A tyrosine juts from a helix of the target, the fungal protein RPABC2, a subunit shared by DNA-directed RNA polymerases I, II and III. A 64-residue minibinder lays its first and fourth helices across the site around it. All structures and binding effects described here are computed, and none has been measured.

The target sequence: MESDSGISSNSSCEEYSEEEFVIVPETEPTKREADNRITSKYMTKYEKAYILGVRATQLSMNAPPMVEIGDLTDAYAIAEKELAEGKIPFILRRKLPDNTYEYWNIKEMIVPE

The starting binder: EDKMSLKEFVALLKRAFGVNVPVPEGSEEEFRQMTPYEFVQKHPKLFSKINEKFLRELLRELAQ

Predicted starting complex, target first:
Amino acid sequence: MESDSGISSNSSCEEYSEEEFVIVPETEPTKREADNRITSKYMTKYEKAYILGVRATQLSMNAPPMVEIGDLTDAYAIAEKELAEGKIPFILRRKLPDNTYEYWNIKEMIVPE
Amino acid sequence: EDKMSLKEFVALLKRAFGVNVPVPEGSEEEFRQMTPYEFVQKHPKLFSKINEKFLRELLRELAQ
């Protein structure tokens, strides 16, 4: 009886990191590489969903909000406000087909509705 | 409207929420025939470790 324990390989699968885009910690960029970036400054809905999910999770774990929250209590609503105000302290790393990366600060991107 | 694959959807959930969703064999074809929201509603046990409210909001974003 074994279908529920096909887990023997799960613990080592993280070595194959094929993420198309990932959040990285905000660092001190010494220089923007805007001339080298070829992808659109428009955030895709997939990137937006990812960013909001990560940030809402952080806020639910008591990360300090970066915006005035007033009477907001819902972590996801707070994350949406942070994104709309450009206050989420994330850098988005996009993987290109040639296995190079572009780094986009959330503040410089256009957020889809 | 480009539909994301089940693998891409599961990877998104893992990156956003830190939860590994098991992918049953053959479910890729089922996922292709419906929206991610419909798939989650059909298979709630697969997603039971994810905060239900956060999952619903993510699905709402993907439906835009």

Each step makes one edit to the reference, the best binder so far. The first is Ala16Lys, in helix 1, where the alanine rests against that tyrosine, target Tyr50. Predicted binding suffers greatly. No reliable bound arrangement emerges, probably because a long, charged side chain cannot fit where a methyl group sat.

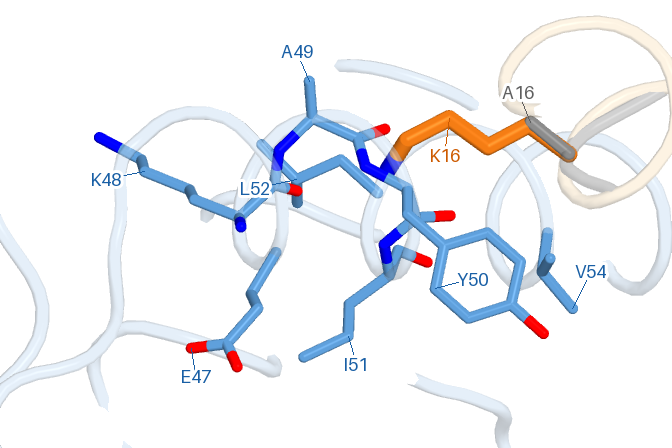
Ala16Lys is overlaid on the reference pose near target Tyr50 and Val54, with the old side chain gray, the new one orange and target residues blue. Only one of the repeated predictions is pictured each time, with dashes for its possible hydrogen bonds; the text counts only contacts that most of the models share.

Arg60Phe replaces a helix 4 arginine that has no lasting contact with the target. Should the binder carry it, affinity is expected to fall. The phenylalanine finds no partner either, so direct contacts do not explain the result, though the arginine may be attracted to nearby target Glu80.

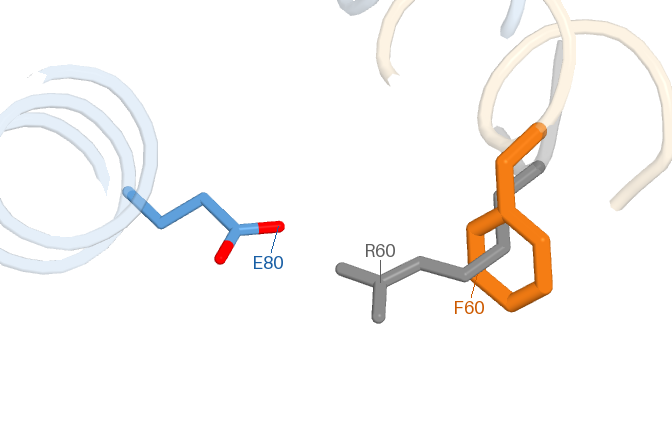
Arg60Phe is shown with target Glu80.

Arg15Met alters a helix 1 residue that leans on target Tyr50. If it is applied, modelled binding goes up, and the variant becomes the reference. Methionine keeps Tyr50 and also reaches target Glu19 and Phe21. Its flexible, nonpolar chain appears well suited to lying against two aromatic rings at once.

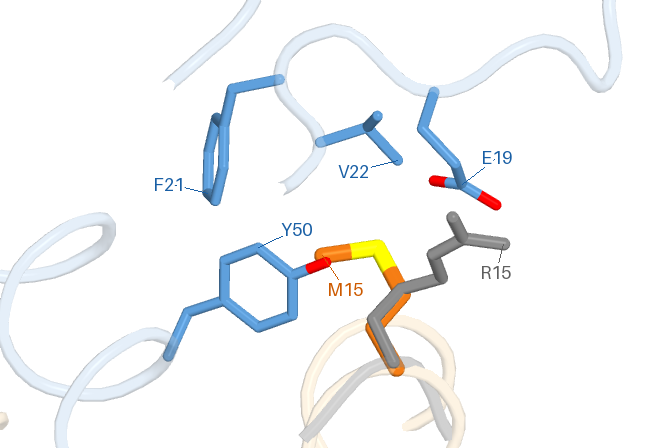
Arg15Met is shown with target Glu19, Phe21 and Tyr50.

Glu57Asp shortens a helix 4 side chain that touches target Tyr76 and lies near the like charge of target Glu80. In silico, this should lower affinity sharply. Aspartate retains Tyr76, but its charge now sits beside target Asp74. Binder Phe54 also loses target Thr57, and the new repulsion and altered packing may together outweigh contacts gained elsewhere.

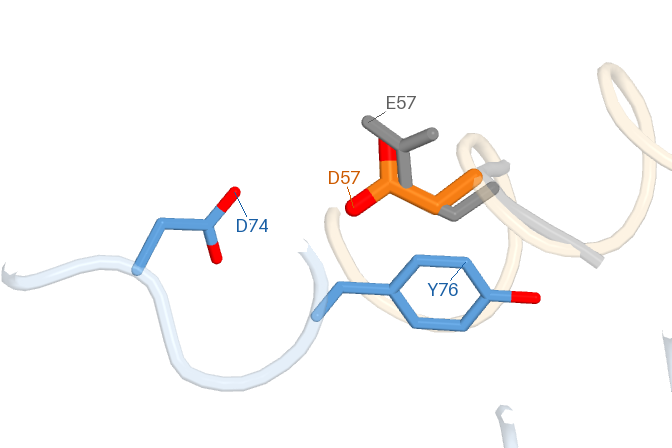
Glu57Asp is shown with target Asp74 and Tyr76.

Ala11Arg lengthens a helix 1 residue with no steady hold on the target. The model says this strengthens the interface, and the edit is carried forward. Arginine forms a salt bridge with target Glu19, in a loop. The gain likely comes from reaching a charge that alanine can neither touch nor complement.

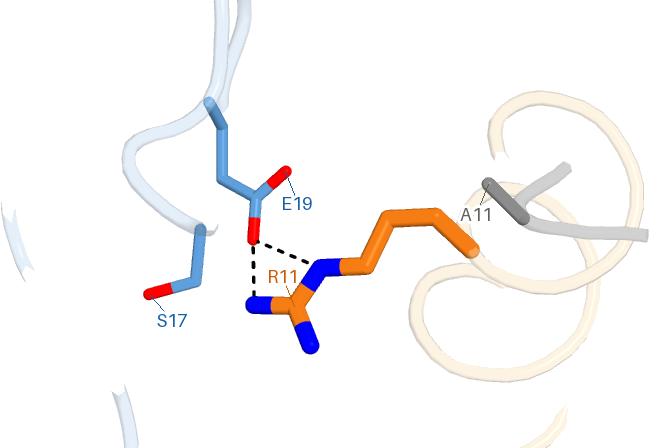
Ala11Arg is shown with target Ser17 and Glu19.

Gln64Tyr changes the binder's last residue, which only brushes target Lys45 and Glu113. Here, predicted binding suffers. Tyrosine grazes Lys45 alone, while binder Leu62 gains target Ala49. Losing Glu113 may matter, but such faint contacts offer little explanation.

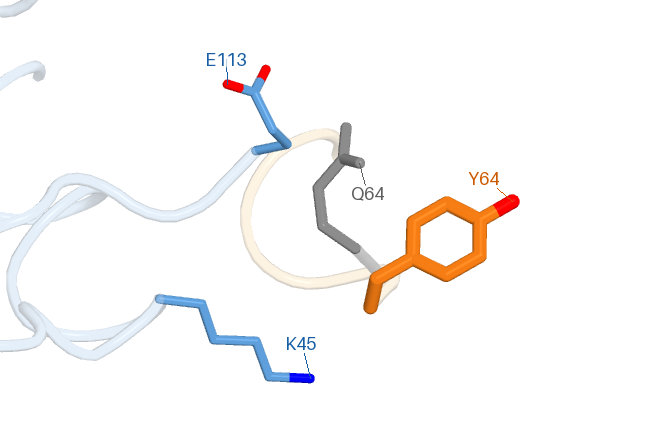
Gln64Tyr is shown with target Lys45 and Glu113.

Glu57His returns to the glutamate lying against target Tyr76 and near target Glu80. With this edit, computed affinity holds roughly steady, and the reference keeps Glu57. Histidine preserves the Tyr76 contact and removes the repulsion, but the salt bridge from binder Lys53 to target Asp74 disappears. The two effects may cancel.

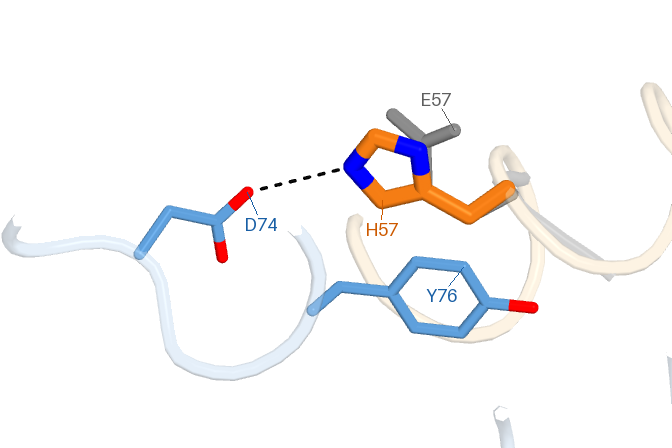
Glu57His is shown with target Asp74 and Tyr76.

Glu61Ile replaces a helix 4 glutamate that touches target Lys48 and Ala49, pairing with the lysine's charge while sitting close to target Glu80. Once it is applied, predicted binding goes up, and the edit joins the reference. Isoleucine nestles against target Lys48, Ala49, Leu52 and Tyr76. Broader nonpolar packing and less repulsion seem worth more than the lost salt bridge.

The effects spread beyond the edited position. Binder Asp2 gains a backbone hydrogen bond to target Tyr46, and binder Leu62 and Gln64 settle against target Ala49 and Glu113, respectively. Binder Glu57 is no longer close to Glu80, and binder Ala16 leaves target Tyr50.

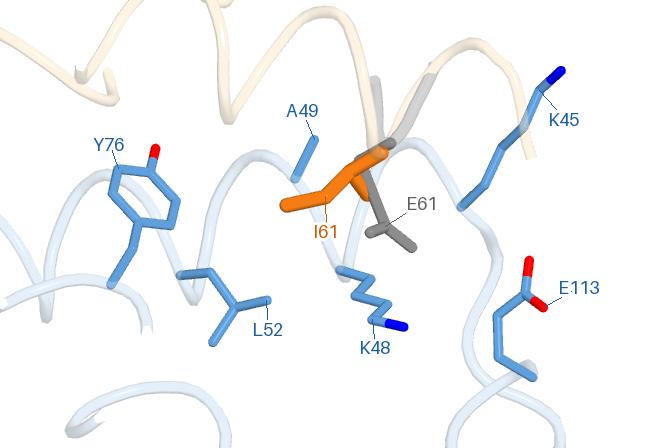
Glu61Ile is shown with target Lys48, Ala49, Leu52 and Tyr76.

Met15Phe puts a ring where methionine spans target Glu19, Phe21 and Tyr50. By calculation, it should lower affinity greatly. Phenylalanine keeps Glu19 and Tyr50 but misses Phe21, and a new backbone hydrogen bond from binder Ala16 to target Thr57 does not compensate. A rigid ring presumably cannot follow the path that methionine takes.

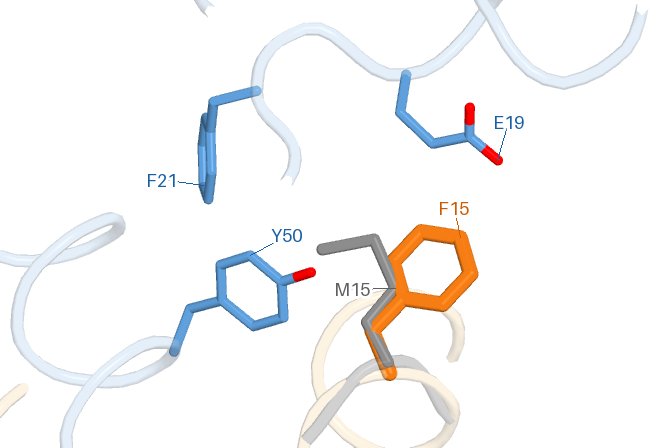
Met15Phe is shown with target Glu19, Phe21 and Tyr50.

Phe54Tyr adds a hydroxyl to the helix 4 ring seated among target Ala56, Thr57, Ser60, Ala75 and Tyr76. According to the model, the interface weakens. The tyrosine makes a hydrogen bond to Ser60 but keeps only Tyr76 as a packing partner. Binder Ala16 also parts from target Gly53, and binder Ile61 from Tyr76. Accommodating the hydroxyl probably unseats the ring, at a cost that a hydrogen bond does not repay.

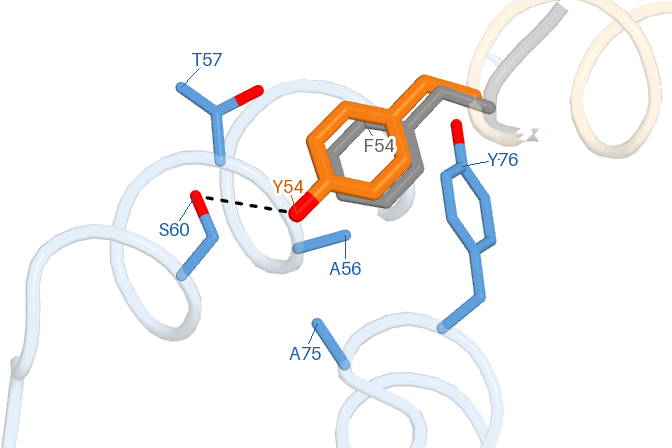
Phe54Tyr is shown with target Ala56, Thr57, Ser60, Ala75 and Tyr76.

Leu12Glu places an acid in helix 1, where leucine lies against target Tyr50. On this edit, predicted binding suffers severely. The binder can no longer be placed with confidence. A likely cause is that the carboxylate must shed water to lie against the ring, with no positive charge to pair with.

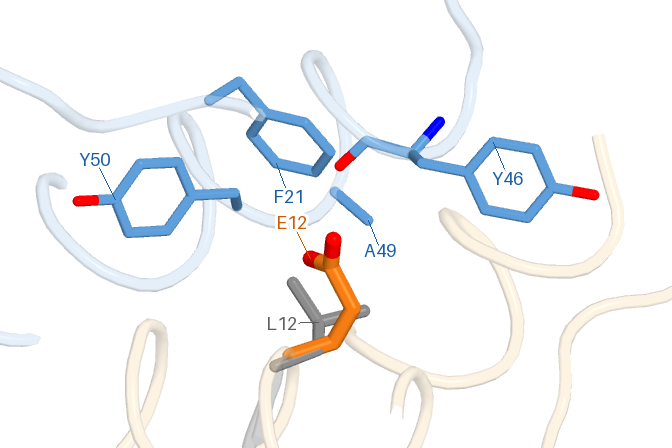
Leu12Glu is overlaid on the reference pose near target Phe21, Tyr46 and Tyr50.

Phe54Val substitutes a small, branched side chain for the ring that meets target Ala56, Thr57, Ser60, Ala75 and Tyr76. Should the binder carry it, expected affinity falls steeply. No convincing complex forms in the model. Valine is nonpolar too, but it is probably too short to bridge these two helical stretches of the target.

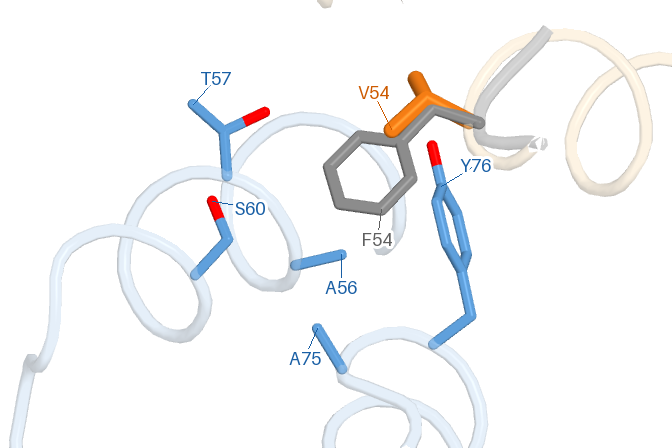
Phe54Val is shown with target Ala56, Thr57, Ser60, Ala75 and Tyr76.

Phe17Glu replaces the helix 1 ring that covers target Gly53. If it is applied, computed binding goes far down, and the binder's position becomes uncertain. Glycine has no side chain, so it leaves a hollow on a helix surface. A flat, nonpolar ring plausibly fills that hollow much better than a charged group does.

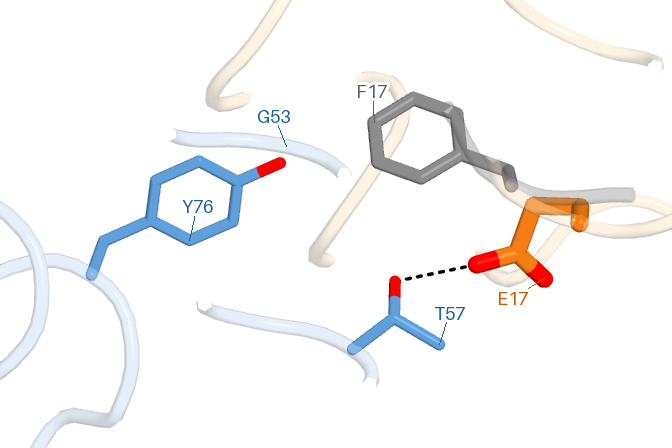
Phe17Glu is shown with target Gly53, Thr57 and Tyr76.

Met15Ile exchanges the methionine touching target Glu19, Phe21 and Tyr50 for a residue of similar size. In silico, affinity should drop greatly. There is no dependable pose from which to read contacts, but isoleucine is shorter and branches near the backbone. Taken with arginine and phenylalanine, it suggests that this position needs reach, flexibility and nonpolar character together.

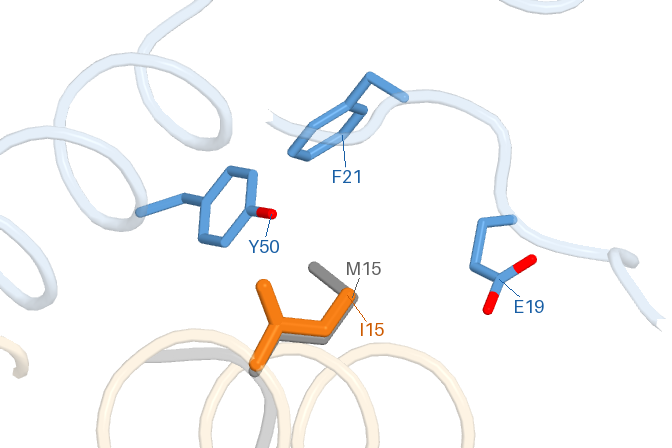
Met15Ile is shown with target Glu19, Phe21 and Tyr50.

Ala16Gln enlarges the alanine, which in the current reference faces target Gly53. The model says this weakens the interface drastically, leaving no well-defined way to dock. Since neutral glutamine fares as lysine does, size is the more likely obstacle than charge.

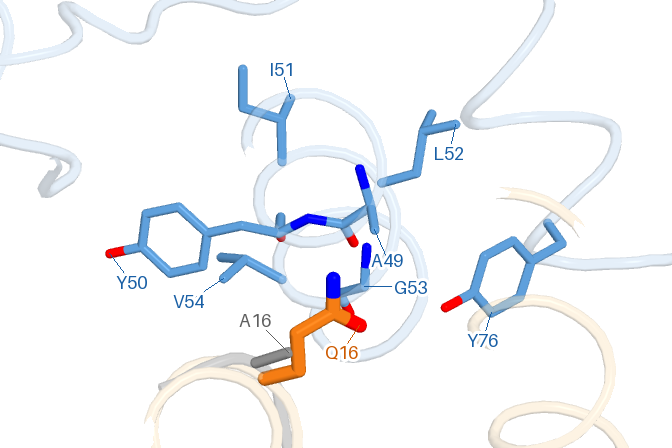
Ala16Gln is overlaid on the reference pose near target Tyr50, Gly53 and Val54.

Gln64His revisits the terminal glutamine, which now makes a hydrogen bond to target Lys48 and rests on target Glu113. Predicted binding is essentially unaffected, and Gln64 stays. Histidine keeps Glu113 without the hydrogen bond, suggesting that this bond at the chain's end contributes little.

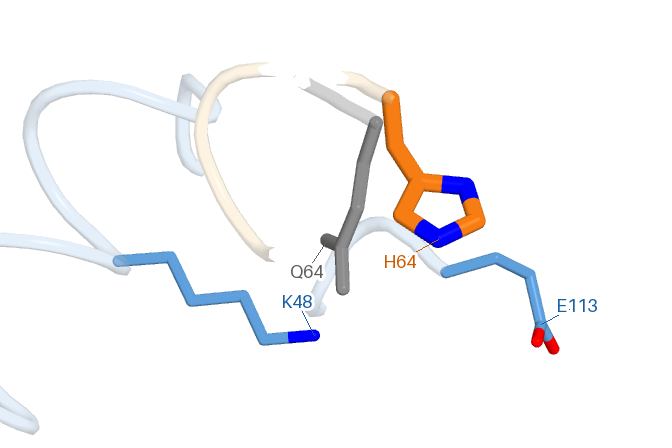
Gln64His is shown with target Lys48 and Glu113.

Ile61Asp puts an acid where isoleucine meets target Lys48, Ala49, Leu52 and Tyr76. Should the binder take this edit, modelled affinity falls. Aspartate holds only Ala49, and both it and binder Glu57 lie close to target Glu80. As with glutamate here, thinner packing and repulsion are the probable costs.

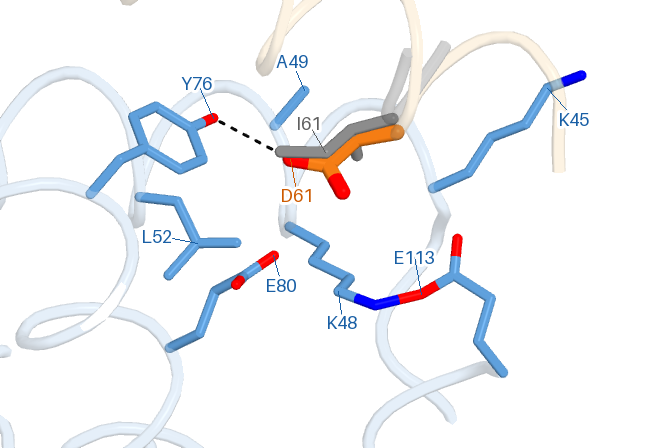
Ile61Asp is shown with target Lys48, Ala49, Leu52, Tyr76 and Glu80.

Arg11Lys swaps the arginine that lies along target Glu19 and forms a salt bridge with it. If the swap is made, predicted binding stays about flat, and the reference retains Arg11. Lysine still touches Glu19, although the salt bridge is gone, as is the backbone hydrogen bond from binder Asp2 to target Tyr46. A long, positive side chain near the glutamate may be enough.

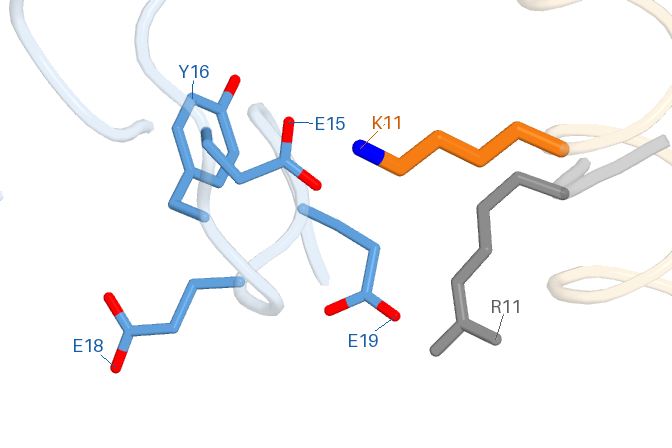
Arg11Lys is shown with target Glu15, Glu18 and Glu19.

Leu62His changes a helix 4 leucine that presses on target Tyr46 and Ala49 and makes a backbone hydrogen bond to target Lys45. In silico, it should lower affinity sharply. The model finds no trustworthy placement for the binder, perhaps because a polar, planar ring matches neither the shape nor the chemistry of the leucine's niche.

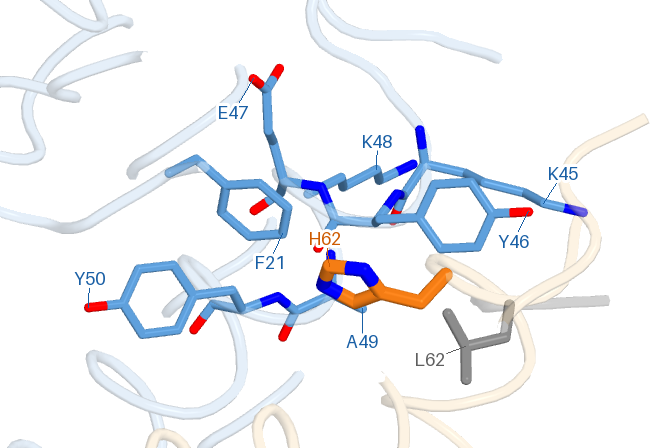
Leu62His is overlaid on the reference pose near target Lys45, Tyr46 and Ala49.

The best design of the series carries Ala11Arg, Arg15Met and Glu61Ile, and it is predicted to bind far better than the start, with a confidently modelled interface.

Its sequence: EDKMSLKEFVRLLKMAFGVNVPVPEGSEEEFRQMTPYEFVQKHPKLFSKINEKFLRELLRILAQ

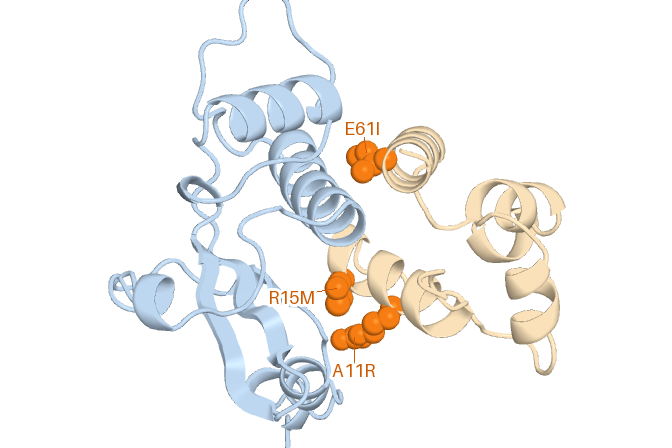
The final complex shows the target in pale blue and the binder in pale orange, with side chains that differ from the start as orange spheres.

Against this target, the predictions favor a closely fitted nonpolar core. In binder helix 1, that means Leu12 against target Tyr50, a flexible Met15 reaching target Phe21, and a small Ala16 beside an aromatic Phe17 over target Gly53. In helix 4, it means Phe54 filling the space between target Ala56 and Tyr76, Ile61 against target Leu52, and Leu62 against target Tyr46 and Ala49.

Around that core, they favor positive side chains facing acids, with binder Arg11, Lys53 and Arg60 pairing with target Glu19, Asp74 and Glu80 in the final model, although Lys53 is never itself varied. Binder positions 57 and 64 both tolerate histidine. The predictions argue against acids at binder positions 12, 17 and 61, aspartate at 57, bulk at 16, a ring or branch at 15, tyrosine at 64, a polar ring at 62, and either a smaller side chain or an added hydroxyl at 54.